Biochemist: The target is a molybdopterin converting factor from Halobacteria, possibly just one domain of it: MELELRFFATFREAVGQKEVRRTVADGLSVGDALSELEAEYDGLEGKLLEDGSIRPQLSVLKNGRDVAHMAGTDTILEDGDRLSVFPPVAGG

The starting binder is an antibody Fv: VH: EVQLQQSGPELVKPGASVKMSCKASGYTFTTGSINWVKQSHGKSLEWIGRIFPSEDKAFYNQKFKGKATLTVDKSSRTAHMELRSLTSADSALYFCVRNGYDGGGTLAYWGQGTTVTVSS VL: DILLTQSPAILSVSPGERVSFSCRASQSVSKMLHWYQQRTNGSPRLVIKYASTLASGIPSRFSGSGSGTDFTLSINSVESEDIADYYCQQSRSSPPTFGGGTKLEIK

Predicted structure:
């Protein structure tokens, strides 16, 4: 399936792009996608997940909706989904 | 600790169906996915599919659509796989596997396997 | 489907030797390549995840490398408990697929 990934602020810098179109296996969750991103981009290693959960204060949106208000990391992804990853809001 | 306990060996006739179970313990059952893997007598491994208990949603290897059906029973923390229209090619060892906490692409926690033998 | 080709089919080495297992993918799997150990009559056991990360509880003599299509699992000093079949598995594309395995024997 195809995902559209969007990275903001320091995450955009770590990836080197704001938007990335990524082909992934079917039947992946948000947590799975974040784990793959940490494995693929050195600058993201350890930055997205902590003990299988989305790290505190960062935001992950599926099609504009915060996954914290869905099933969190267990939220299932579908073909054409947009996943946006925002670092912690703290100034700076 | 994550444990997956599979049902015992099955001896079945061609054309029949079999339903095996995979009882989970040591974690919150509605997290992650339960995967099923076939190991044939030549030791080759094939992914059959996975099911997400949180949404009761299954994904299949196209090769096994129509052969395998994956279900879960949240109240008993048990996953099931049914194989239908059995032939000798279905004789194999079948594992249930929970994904790793660091990604659904890893197959981290394996049951002991259920042997299915299809004989005439 | 992505084909994973493991070579050789059998590795026969003496205790204490370094051994390397090869896995080649028919198309790029990035770093989404994982290695499993299966001892006789046992279930597979995750050894290396994401090409190079050691799985929990696995001895440091195991290591992995590679990206894209060519991957290597290494044991820097083989012990008798390492006698097993070794499989690579990709998770980049659906369906996930496994290599045919490499059997490690001790002379």
């Amino acid at each position: 399936m195809e995902l559209e990934l969007r990275f903001f602020a320091t995450f955009r810098e770590a990836v080197g792009q704001k938007e990335v179109r990524r082909t992934v296996a079917d039947g992946l969750s948000v947590g799975d996608a974040l784990s793959e991103l940490e494995a693929e981009y050195d600058g993201l290693e350890g930055k997205l997940l902590e003990d299988g959960s989305i790290r505190p204060q960062l935001s992950v949106l599926k099609n504009g909706r915060d996954v914290a208000h869905m099933a969190g990391t267990d939220t299932i992804l579908e073909d054409g989904d947009r996943l946006s990853v925002f670092p912690p809001v703290a100034g700076g | 600790e994550v444990q997956l306990q599979q049902s015992g060996p099955e001896l079945v006739k061609p054309g029949a169906s079999v339903k095996m179970s995979c009882k989970a313990s040591g974690y919150t059952f509605t997290t992650g996915s339960i995967n099923w893997v076939k190991q044939s007598h030549g030791k080759s491994l094939e992914w059959i599919g996975r099911i997400f208990p949180s949404e009761d949603k299954a994904f299949y290897n196209q090769k096994f659509k129509g052969k395998a059906t994956l279900t879960v029973d949240k109240s008993s923390r048990t996953a099931h796989m049914e194989l239908r229209s059995l032939t000798s090619a279905d004789s194999a060892l079948y594992f249930c596997v929970r994904n790793g906490y660091d990604g659904g692409g890893t197959l981290a926690y394996w049951g002991q396997g259920t042997t299915v033998t299809v004989s005439s | 489907d992505i084909l994973l080709t493991q070579s050789p089919a059998i590795l026969s080495v003496s205790p204490g030797e370094r051994v390397s297992f090869s896995c080649r993918a028919s198309q790029s799997v990035s770093k989404m390549l994982h290695w499993y150990q299966q001892r006789t009559n046992g279930s597979p056991r995750l050894v290396i995840k994401y090409a190079s990360t050691l799985a929990s509880g696995i001895p440091s003599r195991f290591s992995g490398s590679g990206s894209g299509t060519d991957f290597t699992l290494s044991i820097n000093s083989v012990e008798s408990e390492d006698i097993a079949d070794y499989y690579c598995q990709q998770s980049r594309s659906s369906p996930p697929t496994f290599g045919g395995g490499t059997k490690l024997e001790i002379k």

Where do they meet?

Structural biologist: On an acidic surface. It includes a helical stretch from Asp32 to Glu40, a strand and loop from Arg22 to Ser29, and loops bearing Asp51, Asp74 and Ile76. Antibody residues take H: or L: for the heavy or light chain, numbered sequentially along each, while target residues have no prefix. The structures, and every verdict on binding, come from computation rather than measurement.

Biochemist: The first round combines H:Asn99→Asp and H:Asp102→Tyr in CDR-H3 with L:Arg92→Lys in CDR-L3. What happens?

Structural biologist: Predicted binding is much stronger, and this becomes the working design. The altered positions explain little. H:Tyr102 keeps a backbone hydrogen bond to Ser35, L:Lys92 keeps the arginine's bonds to the Thr23 and Ala25 backbone, and H:Asp99 actually puts a like charge near Asp32. Elsewhere, L:Tyr50 gains a hydrogen bond to Ser35 and packing against Glu36. No one substitution can take the credit.

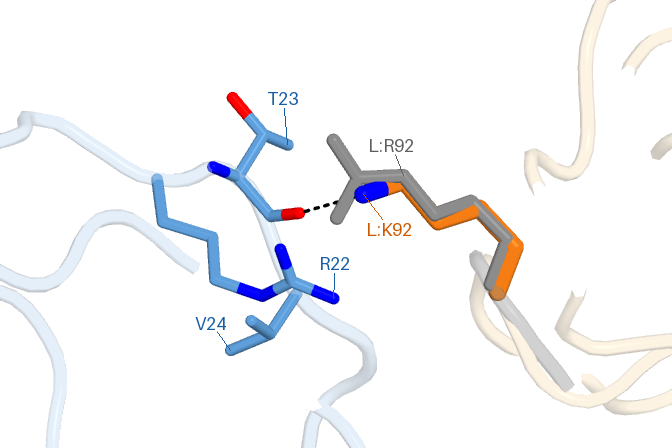
L:Arg92→Lys beside Arg22, Thr23 and Val24, with the old side chain gray, the new one orange and target residues blue. Throughout, dashed lines are the polar contacts of just the one model drawn; some don't hold up in repeat predictions, and the text doesn't count them.

Biochemist: What about H:Arg50→Gly, in CDR-H2?

Structural biologist: Predicted affinity falls sharply. The arginine donates a hydrogen bond to the Gly27 backbone, and with glycine the complex can no longer be modelled reliably. A long, positive side chain probably helps anchor the antibody to this acidic surface, so arginine stays.

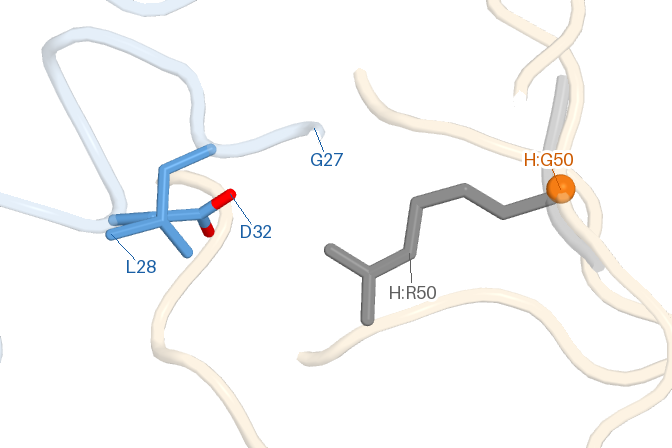
H:Arg50→Gly laid onto the earlier pose, near Gly27, Leu28 and Asp32.

Biochemist: And H:Gly32→Arg, L:Tyr50→Arg and L:Ser94→Asp together?

Structural biologist: That variant is expected to be a far weaker binder. In the working design, H:Gly32 in CDR-H1 bonds through its backbone to Asp74, L:Tyr50 in CDR-L2 lies against the helix, and L:Ser94 in CDR-L3 bonds to the Asp26 backbone. The variant has no dependable pose, so I can't say which disturbance matters most.

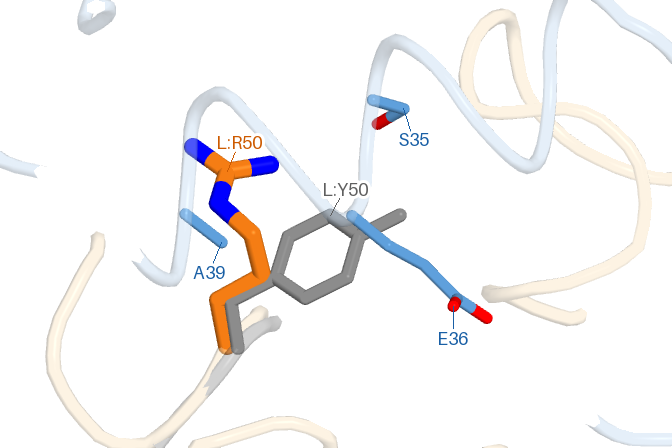
L:Tyr50→Arg laid onto the earlier pose, near Ser35, Glu36 and Ala39.

Biochemist: How does H:Gly105→Pro fare in CDR-H3?

Structural biologist: Predicted affinity rises, and the proline joins the working design. Glycine makes no consistent contact, whereas the proline ring rests against Asp32. H:Tyr102 trades its Ser35 bond for packing on Asp51, and H:Phe52 loses touch with Gly27. Proline restricts the backbone, so it may also steady this glycine-rich loop.

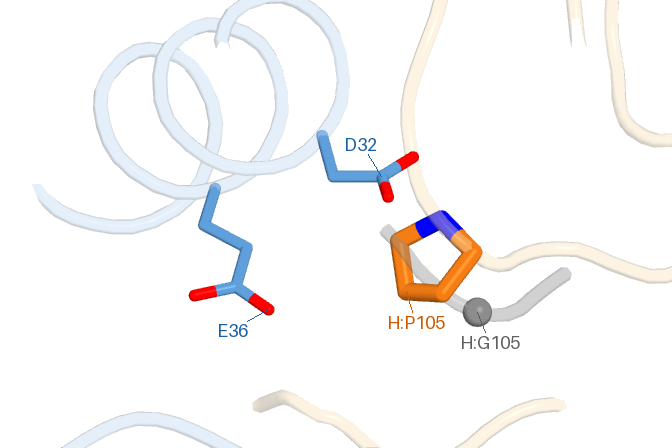
H:Gly105→Pro with Asp32 and Glu36.

Biochemist: Suppose the aspartate returns, with H:Tyr102→Asp?

Structural biologist: Predicted binding is essentially unchanged. The ring's contact with Asp51 goes, and aspartate only grazes Ser35, Leu49 and Gly52, while H:Gly103 gains a backbone bond to Asp32. Tyrosine is retained, but it seems dispensable in this version of the loop.

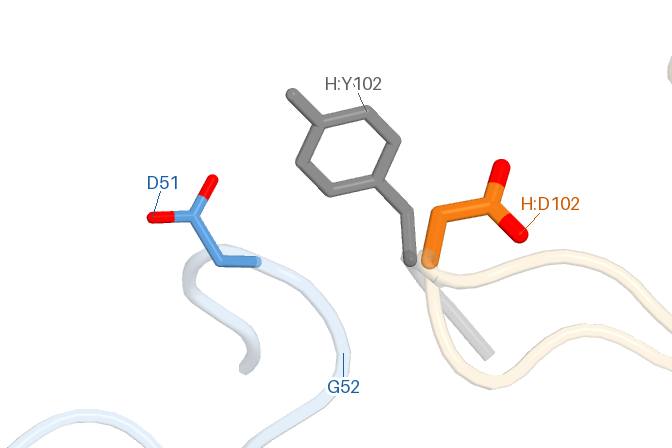
H:Tyr102→Asp with Asp51 and Gly52.

Biochemist: What does L:Ser30→Arg do in CDR-L1?

Structural biologist: It leaves predicted affinity about level. Serine hydrogen-bonds to Glu40, while arginine forms salt bridges with Glu36 and Glu40 and reaches the Thr23 backbone. But it also approaches the positive Arg22, L:Lys92 loses its own Thr23 bond, and H:Pro105 comes away from Asp32. Gains and losses may cancel, and serine stays.

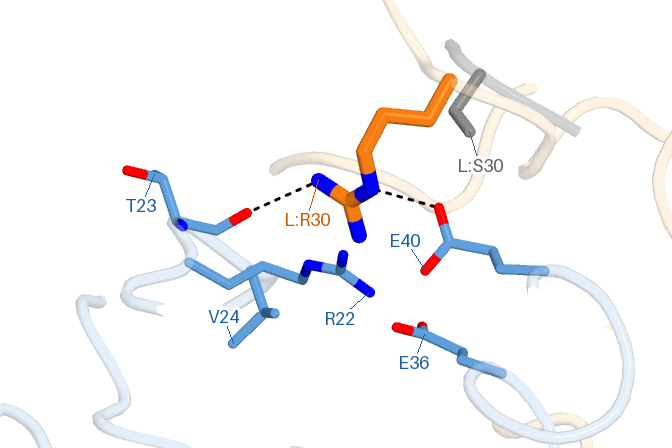
L:Ser30→Arg among Arg22, Thr23, Glu36 and Glu40.

Biochemist: And L:Ser94→Ile?

Structural biologist: Predicted binding is much weaker. Serine now only brushes Ala25 and Asp26. Isoleucine presses against both, and the backbone bond between L:Lys92 and Ala25 disappears. I infer that a bulky hydrophobic group disturbs the way CDR-L3 lies along this loop, despite the added contact.

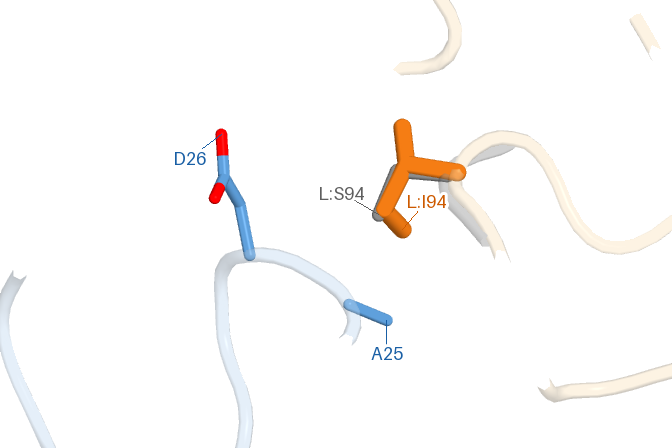
L:Ser94→Ile against Ala25 and Asp26.

Biochemist: Then L:Ser94→Asp on its own?

Structural biologist: Predicted affinity again drops steeply. Aspartate bonds to the Asp26 backbone but brings its negative charge close to that residue's. H:Arg50 switches from the Gly27 backbone to that of Asp26 and loses the salt bridge it makes with Asp32 in the working design. L:Tyr50 also lets go of Ser35. Repulsion plausibly shifts the interface, and serine is kept.

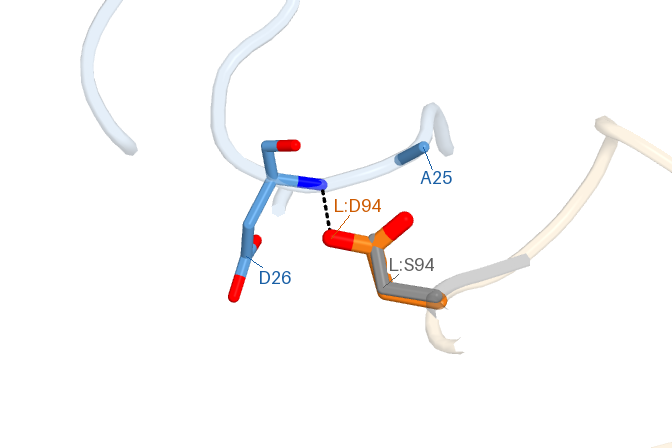
L:Ser94→Asp against Ala25 and Asp26.

Biochemist: What comes of L:Tyr50→Leu?

Structural biologist: A far weaker binder is expected. Tyrosine hydrogen-bonds to Ser35 and covers Ser35, Glu36 and Ala39, whereas leucine retains only Ala39. The helix appears to favor a broad ring tipped with a hydroxyl. A new salt bridge between H:Lys57 and Glu78 doesn't make up the difference.

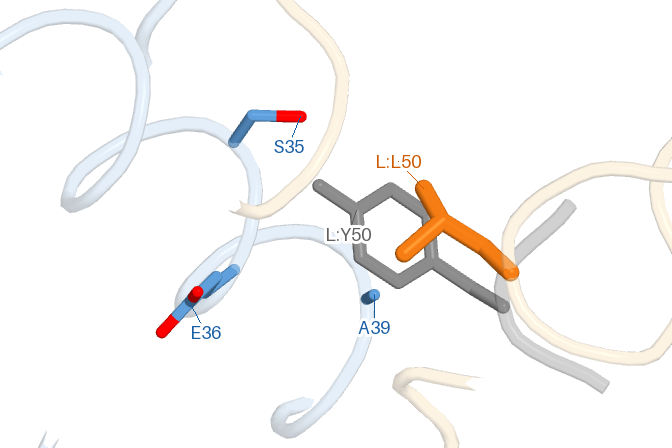
L:Tyr50→Leu beside Ser35, Glu36 and Ala39.

Biochemist: Back in CDR-H3, how about H:Tyr102→Glu?

Structural biologist: There is no appreciable change in predicted affinity. Glutamate gives up the packing on Asp51 and just skims Ser35 and Gly52. Since both acids are tolerated, this position probably contributes little. The working design keeps tyrosine.

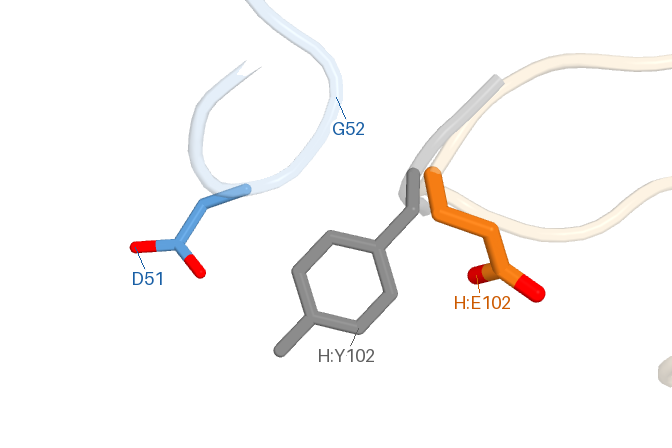
H:Tyr102→Glu with Asp51 and Gly52.

Biochemist: The next round has H:Phe52→Tyr, H:Glu55→Lys and L:Ser30→Leu.

Structural biologist: Predicted binding weakens greatly. Beforehand, H:Phe52 sits against Ser29 and Ile76, its CDR-H2 neighbor H:Glu55 also leans on Ile76, and L:Ser30 bonds to Glu40. Afterward no trustworthy pose emerges. The patch around Ile76 may be sensitive, but leucine also cannot make the Glu40 bond, so the cause is unresolved.

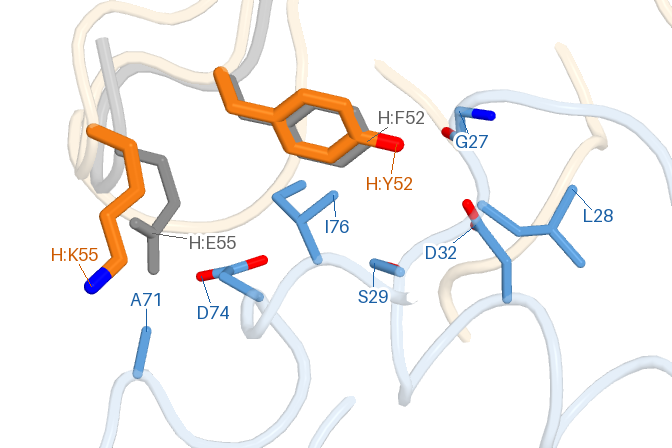
H:Phe52→Tyr and H:Glu55→Lys laid onto the earlier pose, near Gly27, Ser29, Asp74 and Ile76.

Biochemist: What of H:Gly32→Pro, H:Phe52→His and L:Tyr50→Phe?

Structural biologist: Predicted affinity falls. Proline, which has no backbone NH, loses the Asp74 bond. Phenylalanine still covers Glu36 and Ala39 but lacks the hydroxyl for Ser35. Histidine stays on Ile76 and bonds to the Gly27 backbone, which H:Arg50 releases. Any of these could contribute, and none of the substitutions is kept.

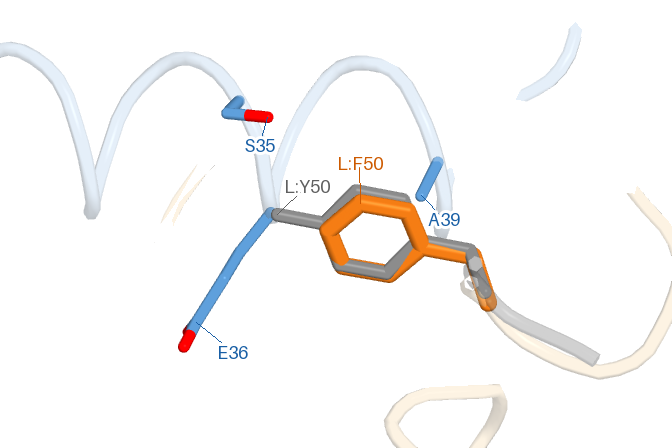
L:Tyr50→Phe beside Ser35, Glu36 and Ala39.

Biochemist: And H:Asp99→Gly, H:Gly103→Arg and L:Ser91→Gln?

Structural biologist: This is expected to be a weaker binder, though each change looks helpful locally. Glycine removes the like charge near Asp32. Arginine, replacing a glycine that hardly reaches Ser35, pairs with Glu38 and lies on Leu49. Glutamine turns a glancing contact into a hydrogen bond with Glu36. However, H:Arg50 loses its Asp32 salt bridge and H:Phe52 shifts off Ser29, which may outweigh those gains.

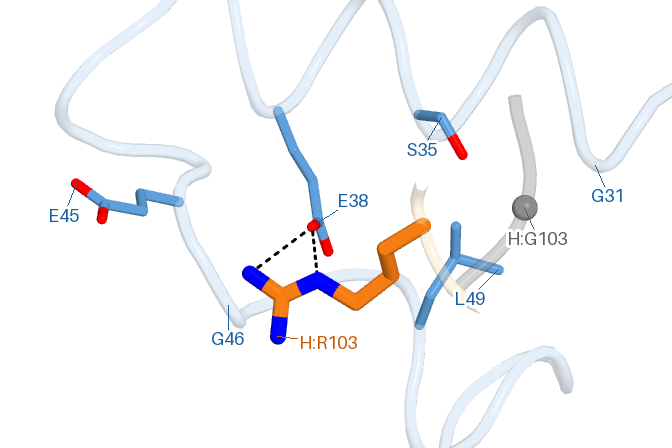
H:Gly103→Arg near Ser35, Glu38 and Leu49.

Biochemist: What about H:Arg50→Lys with L:Ser30→Tyr and L:Ser94→Thr?

Structural biologist: Predicted binding holds roughly steady, so the working design stands. Lysine keeps the Gly27 bond without the Asp32 salt bridge, so that bridge isn't indispensable. Tyrosine exchanges the Glu40 bond for packing on Arg22, and threonine bonds to the Asp26 backbone. Keeping a positive charge at H:50 and a small hydroxyl side chain at L:94 seems acceptable, although opposing effects could be hidden.

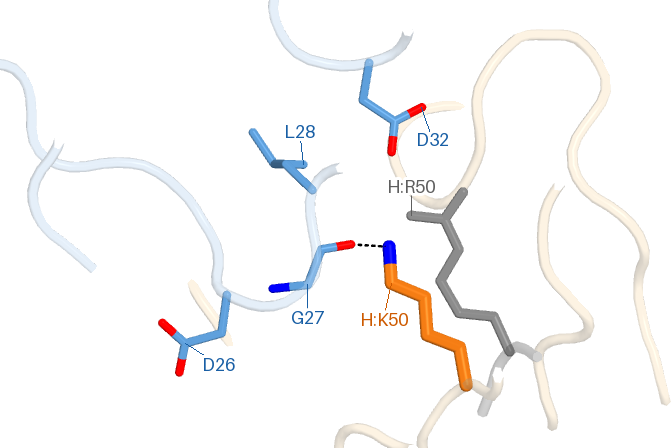
H:Arg50→Lys with Asp26, Gly27, Leu28 and Asp32.

Biochemist: How do H:Gly32→Val, H:Phe59→Val and H:Gly104→Leu turn out?

Structural biologist: Predicted affinity plunges, and there is no reliable pose to inspect. The working design has H:Gly32 bonded to Asp74, H:Phe59 of CDR-H2 against Gly27 and Ile76, and H:Gly104 just reaching Asp32 and Ser35. Crowding where the glycines sit and loss of the aromatic ring are both plausible causes.

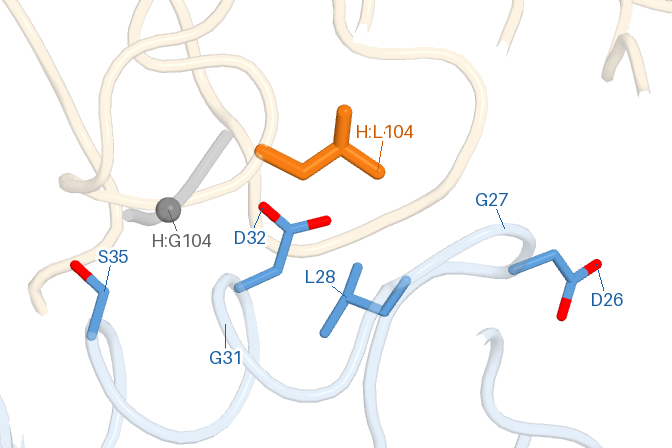
H:Gly104→Leu laid onto the earlier pose, near Gly27, Leu28, Asp32 and Ser35.

Biochemist: And H:Gly32→His alone?

Structural biologist: Predicted binding is far weaker. The backbone bond to Asp74 is lost, and histidine scarcely touches that residue. H:Ser54 bonds to Asp74 instead, while H:Tyr102 leaves Asp51. Glycine probably allows a close backbone approach that larger residues prevent, which fits the combinations containing arginine, proline or valine here. Glycine stays.

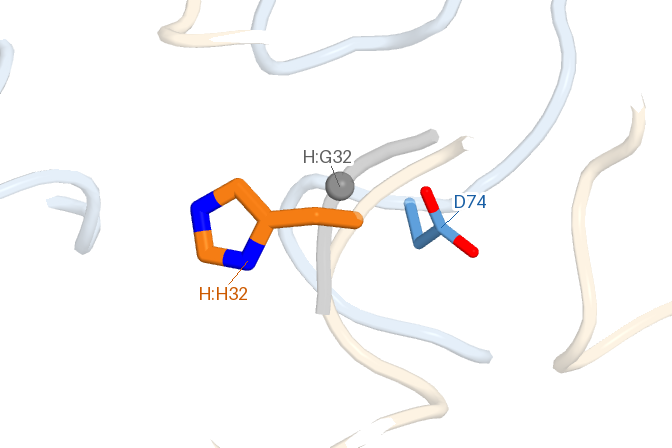
H:Gly32→His beside Asp74.

Biochemist: What happens with L:Pro96→Trp, in CDR-L3?

Structural biologist: The variant is expected to be a stronger binder and becomes the working design. Proline has no lasting contact with the target, and tryptophan only lightly meets Ala25 and Leu28. That hardly explains the gain. The large ring may fill space or support neighboring loops, but this is conjecture.

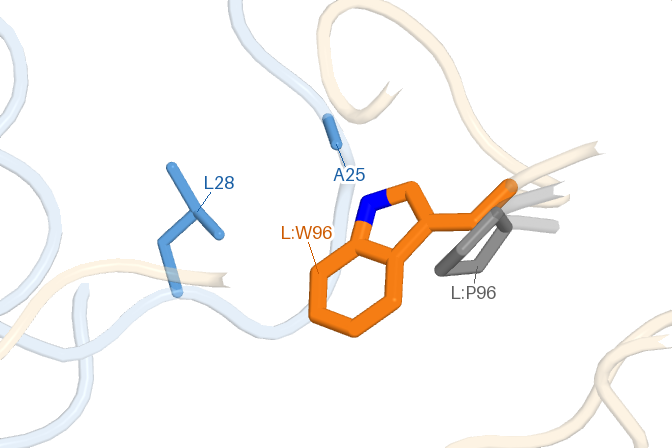
L:Pro96→Trp near Ala25 and Leu28.

Biochemist: And H:Ser54→Leu, in CDR-H2?

Structural biologist: Predicted affinity stays about where it is. Serine is marginally in contact with Asp74, and leucine is equally marginal with Ala71 and Asp74. The position seems too peripheral for extra hydrophobic surface to help, so serine remains.

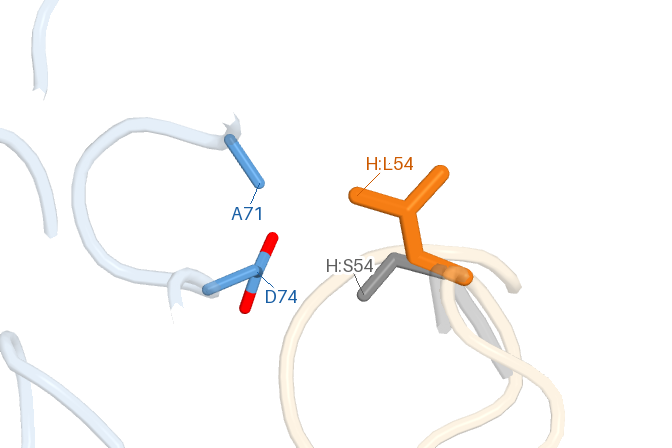
H:Ser54→Leu near Ala71 and Asp74.

Biochemist: Which design is best overall?

Structural biologist: The one carrying H:Asn99→Asp, H:Asp102→Tyr, H:Gly105→Pro, L:Arg92→Lys and L:Pro96→Trp. Its interface is modelled with confidence, and its predicted binding is much stronger than that of the starting antibody.

Its sequence is: VH: EVQLQQSGPELVKPGASVKMSCKASGYTFTTGSINWVKQSHGKSLEWIGRIFPSEDKAFYNQKFKGKATLTVDKSSRTAHMELRSLTSADSALYFCVRDGYYGGPTLAYWGQGTTVTVSS VL: DILLTQSPAILSVSPGERVSFSCRASQSVSKMLHWYQQRTNGSPRLVIKYASTLASGIPSRFSGSGSGTDFTLSINSVESEDIADYYCQQSKSSPWTFGGGTKLEIK

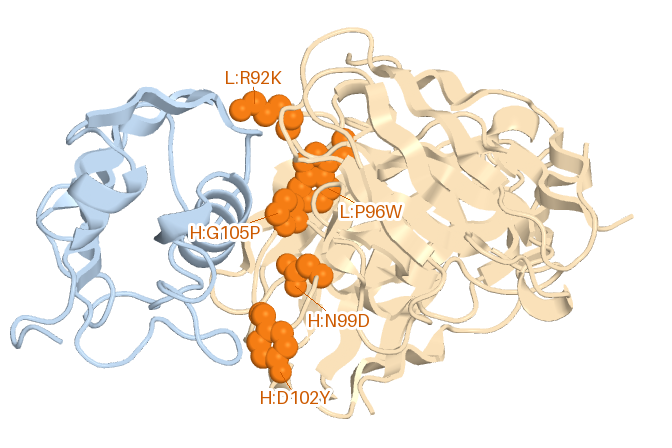
The whole final complex, with the target pale blue, the binder pale orange and side chains that differ from the start as orange spheres.

Biochemist: So what does this target want from a binder?

Structural biologist: The predictions favor glycine at H:32, with its backbone against Asp74, a long positive side chain at H:50 reaching Gly27, and tyrosine at L:50 on the helix at Ser35, Glu36 and Ala39. They favor a small, uncharged hydroxyl residue at L:94 beside Asp26. H:Phe52 and H:Phe59 on Ile76, and L:Lys92 along the Thr23 and Ala25 backbone, also carry the modelled interface, though none is altered in isolation. Proline at H:105 and tryptophan at L:96 each raise predicted affinity, perhaps by shaping the loops, while H:54, H:102 and L:30 show some latitude.

They argue against enlarging H:32, stripping the side chain from H:50, replacing the L:50 ring with leucine, or putting hydrophobic bulk or negative charge at L:94. Even on this acidic surface, adding positive charge is no guarantee of stronger predicted binding, because new salt bridges can come at the expense of contacts already in place.